# Tuning a nanobody against ATG12

ATG12 is a ubiquitin-like protein involved in autophagy, and the binder here is a 123-residue nanobody. Every structure and outcome below is computed, and none comes from a binding experiment.

Target sequence: MAETTEKTEVASPTSAEAGSFPQTSDQRKKIDVLLKGAGDAPIMKKKKWAVDPTKKVSWIIEFIRKYIKCEPHESLFLYVNQSFAPSPDQEMQNLYECFGSDGKLILHYCKTQAWG

Starting nanobody: QVQLVESGGGLVQAGGSLRLSCAASESTSRMKAMGWFRQAPGPEREFVATITWRSGGTYYRNSVKGRFTISRDNAKNTVYLQMNNMKPEDTAVYYCAAFLPNLEDPYYLDSYWGQGTQVTVSS

Folding the sequences together gives this model.
Amino acid sequence: MAETTEKTEVASPTSAEAGSFPQTSDQRKKIDVLLKGAGDAPIMKKKKWAVDPTKKVSWIIEFIRKYIKCEPHESLFLYVNQSFAPSPDQEMQNLYECFGSDGKLILHYCKTQAWG
Amino acid sequence: QVQLVESGGGLVQAGGSLRLSCAASESTSRMKAMGWFRQAPGPEREFVATITWRSGGTYYRNSVKGRFTISRDNAKNTVYLQMNNMKPEDTAVYYCAAFLPNLEDPYYLDSYWGQGTQVTVSS
């Protein structure tokens, strides 16, 4: 995750909408991700995240594991909108463009396999 | 609401090709994306390919890049998956899916799934 803060102005440090975009010629901007716990997973204190679109699903999974303090032997499952598990090597831009709605991408995490 | 009908599955030898089709029963005015997913015995249903409906952007799982091609015909509400150079590990039930914004809570997508079509790749 690019930024860990969640205050009103949290994920947009440079904030200038006409300002600099940190990236290549495609002018990528952070994507808004909502992380929701399901089943027996601990509820994250911060659920809304601005994420670099080039991050992969595997990075998000590891971030969540550290944030909720998963033990090394515990499984963590991630689902797009409670519909399917994305591939670990997919980029967040891919998920956002296909499965984002109304400016947000919703991902659910849980410690037990819920889909499949 | 949205009904999806897959076709084109079957048996193929390794190295062969198959083309899957999936027709949706409804207008595409709200359609965000369509895609193909697969489920082999035991494993979870896995992403294969998606296409954004209006823009036509395509996305693939890495293991099928260069071998599979997703395409769409917006006039027929149909998505296709051309599968070339098939491998035994491609053996699975392939599901078509459609994703539309939920009318009551626009942050969610409703997902609609077909019944699945078996694809078997023999060595």

The site on ATG12 spans a helix bearing Asn94, Glu97, Cys98 and Phe99, strand residues such as Lys36, Phe84 and Ile106, and loops that include Asn81 and Gly100 to Asp102. Numbering is sequential along each chain, with no antibody scheme. Each variant adds a nanobody mutation to the running best, which is initially the starting design.

## 1. F99Y

The nanobody's Phe99, in CDR3, rests against ATG12's Phe84 and Phe99. Making it tyrosine is predicted to be severely damaging. No reliable pose emerges, but a hydroxyl may be costly to bury among these nonpolar rings.

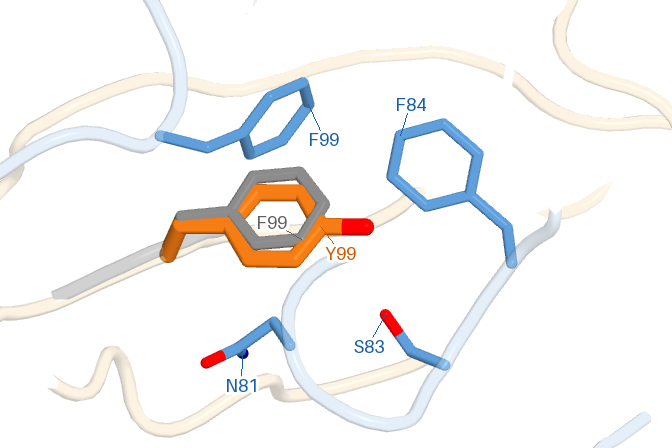
F99Y near target Asn81, Ser83, Phe84 and Phe99, with the old side chain gray, the new one orange and target residues blue. The close-ups each come from a single predicted structure, whose polar contacts are dashed; the discussion ignores those that don't recur across predictions.

## 2. Y108D

Tyr108 in CDR3 hydrogen-bonds to the target's Lys36 and touches its Ile106. With aspartate here, the modelled interaction gets weaker. The pose is uncertain, though a short, charged group is plausibly a poor neighbor for isoleucine.

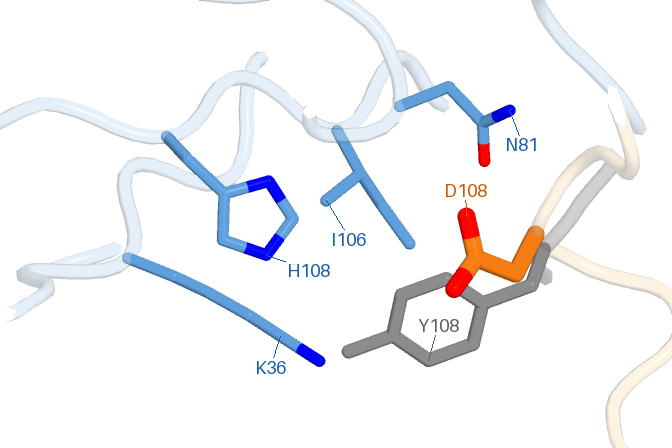
Y108D beside target Lys36, Asn81, Ile106 and His108.

## 3. Y59K

CDR2's Tyr59 lies along the target helix at Asn94, Glu97 and Cys98, hydrogen-bonding to Glu97. Lysine brings a large predicted loss. The complex cannot be modelled with confidence; any attraction to Glu97 apparently fails to replace the ring.

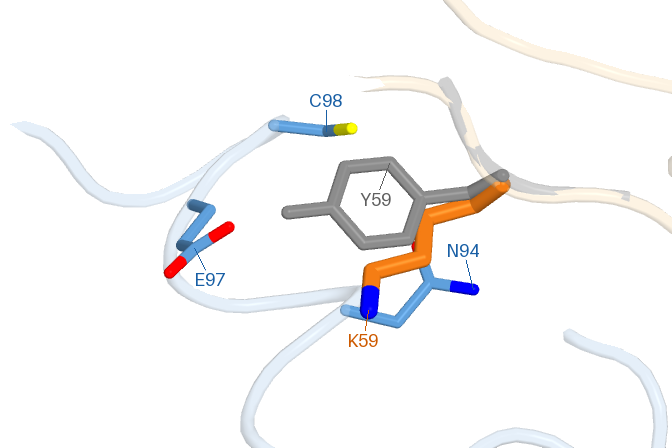
Y59K laid onto the earlier design's pose, with target Asn94, Glu97 and Cys98.

## 4. L109M

Leu109 in CDR3 contacts the target's Phe99 and Ser101, and its backbone hydrogen-bonds to Asn81. Methionine is predicted to be tolerated, without displacing the running best. Only the Ser101 contact goes at this position, suggesting that either nonpolar chain can serve.

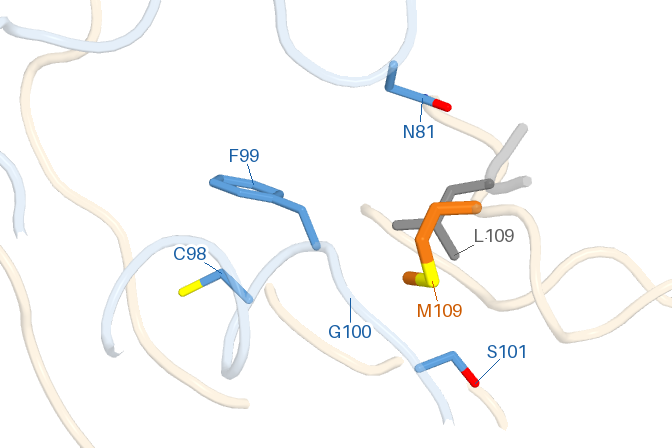
L109M with target Asn81 and Cys98 to Ser101.

## 5. Y108L

Leucine now replaces Tyr108, the partner of ATG12's Lys36 and Ile106. The predicted effect is neutral, and tyrosine stays. Leucine keeps the Ile106 contact without bonding to Lys36, so nonpolar packing seems to matter more than that hydrogen bond.

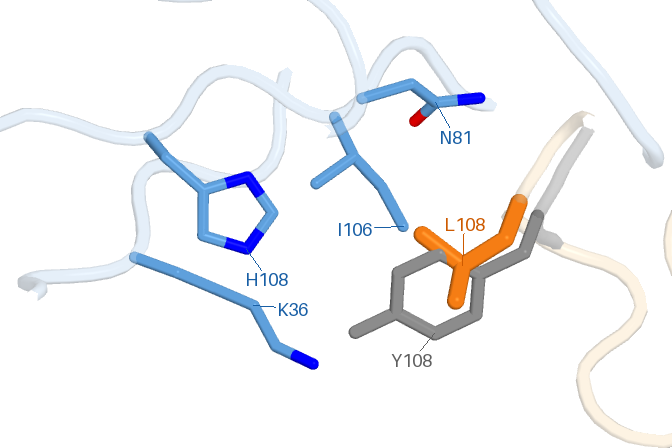
Y108L among target Lys36, Asn81, Ile106 and His108.

## 6. Y59Q

Glutamine takes the place of Tyr59 along the target's Asn94, Glu97 and Cys98. This variant underperforms in silico. It retains only Asn94, probably because a slim amide cannot cover the helix as a ring does.

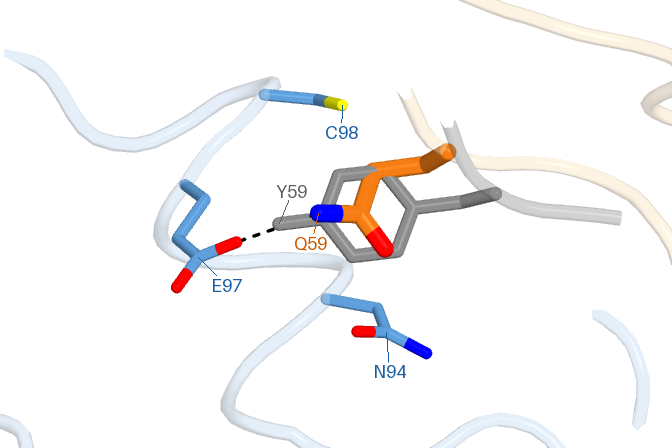
Y59Q facing target Asn94, Glu97 and Cys98.

## 7. Y107T

Tyr107 in CDR3 leans against the target's Asp102 and Lys104. Threonine is predicted to be advantageous, and Y107T joins the running best. It touches Asp102 alone, while the nanobody's framework Glu44 gains a hydrogen bond to target Tyr79. A smaller residue may let the binder settle differently, but the local contacts offer no clear explanation.

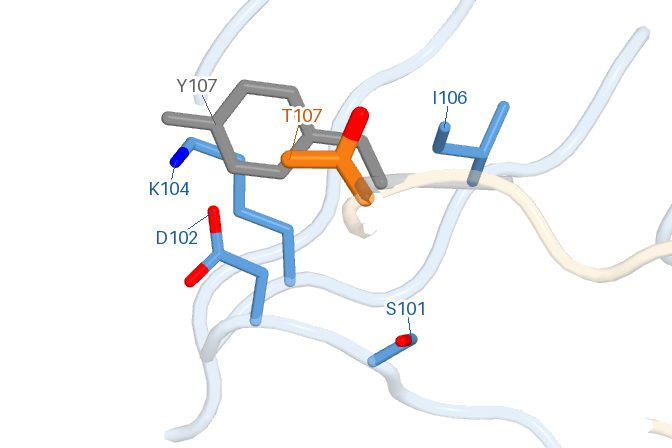
Y107T next to target Ser101, Asp102, Lys104 and Ile106.

## 8. P106H

CDR3's Pro106 touches the target's Asp102 and makes a backbone hydrogen bond to Ser101. Histidine leaves the modelled interaction about the same, so proline remains. The backbone bond survives, while the Asp102 contact and the nanobody's new bond to Tyr79 disappear. Neither looks essential.

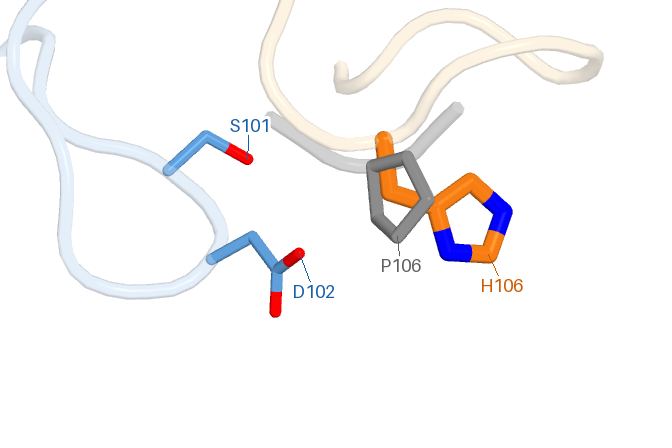
P106H alongside target Ser101 and Asp102.

## 9. T107H

Thr107, which touches ATG12's Asp102, becomes histidine. There is no real predicted gain or loss, and threonine is kept. Histidine hydrogen-bonds to Asp102 and restores contact with Lys104, so shedding Lys104 is unlikely to explain threonine's earlier advantage.

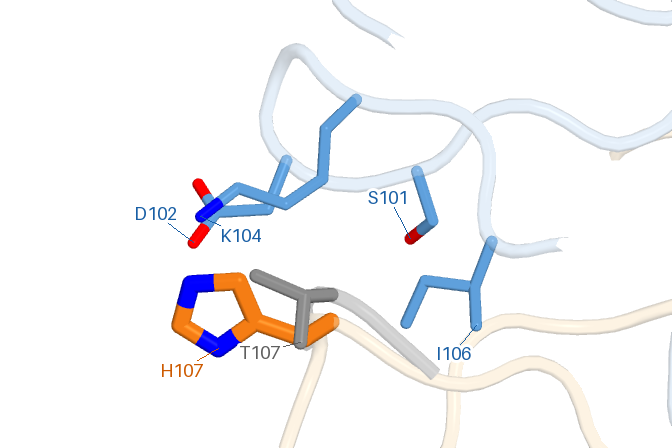
T107H near target Ser101, Asp102, Lys104 and Ile106.

## 10. T52R

Thr52 in CDR2 sits against the target's Glu97 and Cys98. Arginine's predicted effect is negative. It hydrogen-bonds to the Glu97 backbone, but the nanobody's Lys32 loses its own bond there, and positions 32, 33 and 52 all lose touch with Cys98. The long cation may crowd out its neighbors.

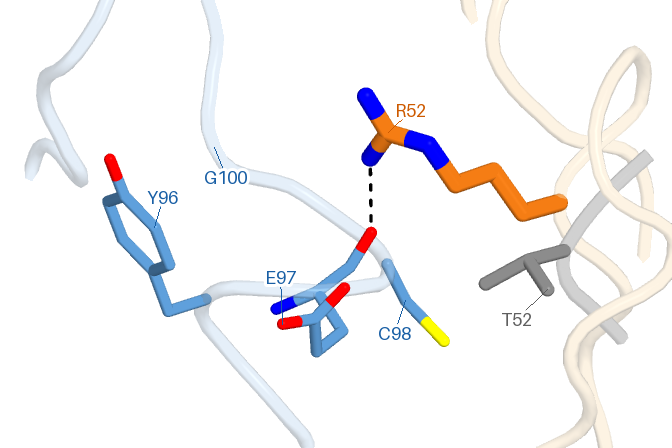
T52R with target Tyr96, Glu97, Cys98 and Gly100.

## 11. Y108D

Aspartate again replaces Tyr108 at the target's Lys36 and Ile106, this time alongside Y107T. The result is a predicted loss. Aspartate only grazes Asn81, Ser101 and Ile106 and makes no bond to Lys36, which fits a need for nonpolar bulk here.

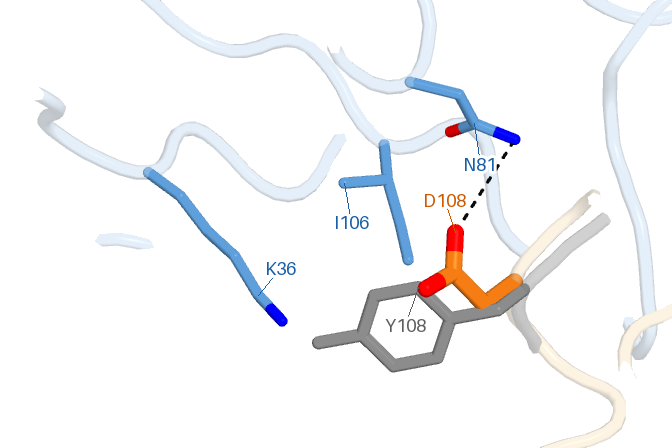
Y108D beside target Lys36, Asn81 and Ile106.

## 12. T52L

Leucine is substituted for Thr52, next to ATG12's Glu97 and Cys98. It outperforms the running best in silico and is carried forward. Leucine itself only brushes those residues, but the nanobody's Lys32 and Phe37 now reach target Phe99, and its Thr50 meets Cys98 as Ala33 slips away. The benefit may be indirect, through better seating on the helix.

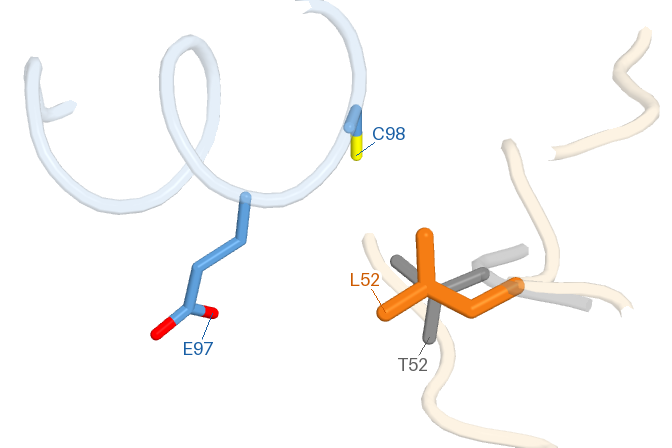
T52L against target Glu97 and Cys98.

## 13. Y59F

This mutation removes the hydroxyl through which Tyr59 can hydrogen-bond to the target's Glu97. It is predicted to be tolerated but no better, so tyrosine stays. Phenylalanine loses the bond yet still covers Asn94, Glu97 and Cys98, pointing to the ring as the useful part.

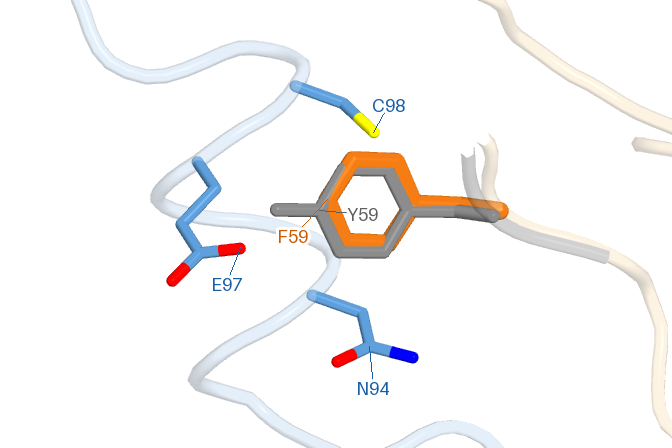
Y59F along target Asn94, Glu97 and Cys98.

## 14. K32R

CDR1's Lys32 hydrogen-bonds to the backbone of target Glu97 and Gly100 and touches Cys98 and Phe99. With arginine, the modelled interaction gets much weaker. Only the Gly100 bond remains, and distant contacts with target Asp89 and Ser83 also vanish. Lysine's compact tip probably fits the end of the helix in a way the broad guanidinium cannot.

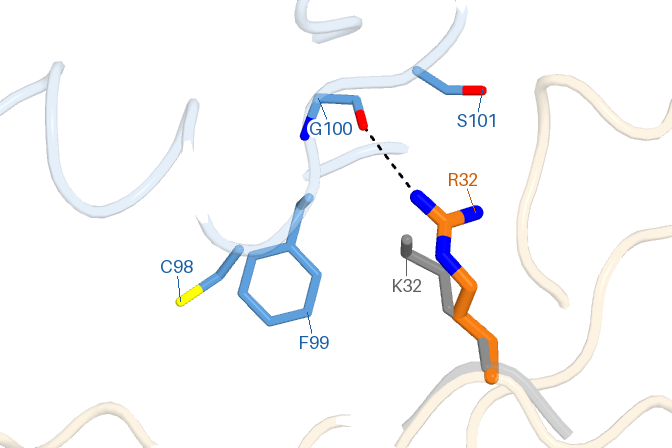
K32R near target Cys98 to Ser101, with the old binder laid onto the new pose.

## 15. Y59D

Aspartate is tried in place of Tyr59, on the target's Asn94, Glu97 and Cys98. The mutation is predicted to be damaging. New hydrogen bonds form to Gln90 and Asn94, but Glu97 and Cys98 are abandoned. Polar bonds appear to be a poor trade for the ring, and Glu97 may repel the added charge.

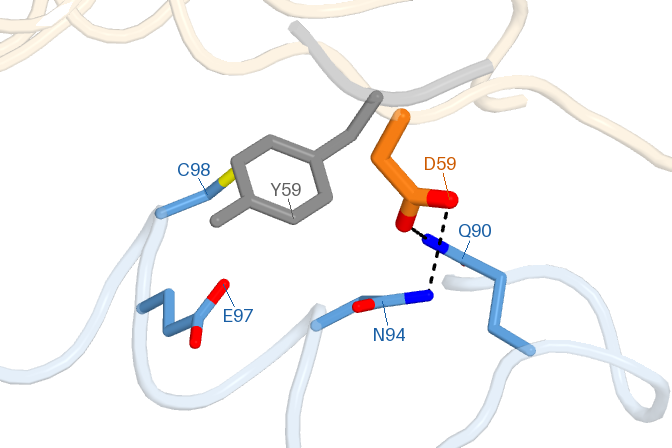
Y59D with target Gln90, Asn94, Glu97 and Cys98.

## 16. A33T

Ala33 in CDR1 makes only faint contact with ATG12's Cys98. Threonine gives a predicted gain and enters the running best. It nestles against Cys98 and hydrogen-bonds to its backbone, although the nanobody's Lys32 and Thr50 give up contact with that residue. Farther off, framework Gln39 bonds to the backbone of target Gly116. A small hydroxyl-bearing side chain seems well matched to the helix end.

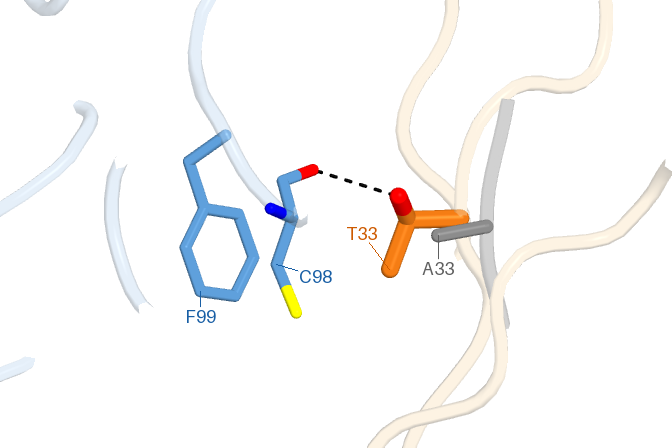
A33T beside target Cys98 and Phe99.

## What ATG12 wants from a binder

The best design combines Y107T, T52L and A33T. It far outperforms the starting nanobody in silico, though its predicted interface carries only moderate confidence.

Final sequence: QVQLVESGGGLVQAGGSLRLSCAASESTSRMKTMGWFRQAPGPEREFVATILWRSGGTYYRNSVKGRFTISRDNAKNTVYLQMNNMKPEDTAVYYCAAFLPNLEDPTYLDSYWGQGTQVTVSS

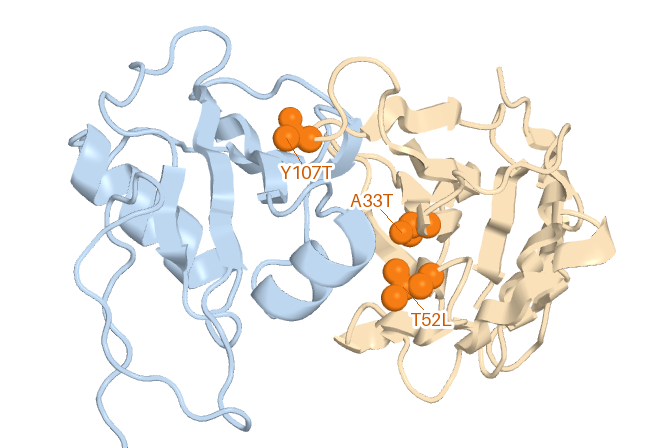
The final complex, with ATG12 pale blue, the nanobody pale orange and the mutated side chains as orange spheres.

Around the target helix, the predictions favor nanobody Lys32 and Thr33 for bonding to the backbone, leucine at 52, and tyrosine or phenylalanine lying across the surface at 59. They disfavor arginine at 32 or 52, and lysine, glutamine or aspartate at 59.

In CDR3, they favor phenylalanine over tyrosine at 99, facing the target's Phe84 and Phe99. Position 108 does best with tyrosine or leucine against target Ile106, and aspartate is one to avoid. Elsewhere the models leave some choice: proline or histidine at 106, threonine or histidine at 107, and leucine or methionine at 109. Framework residues such as Phe37 and Glu44 also touch the target, but their importance is untested.

Overall, the predictions favor keeping nonpolar surfaces covered, and adding a hydrogen bond where it fits without disrupting that packing.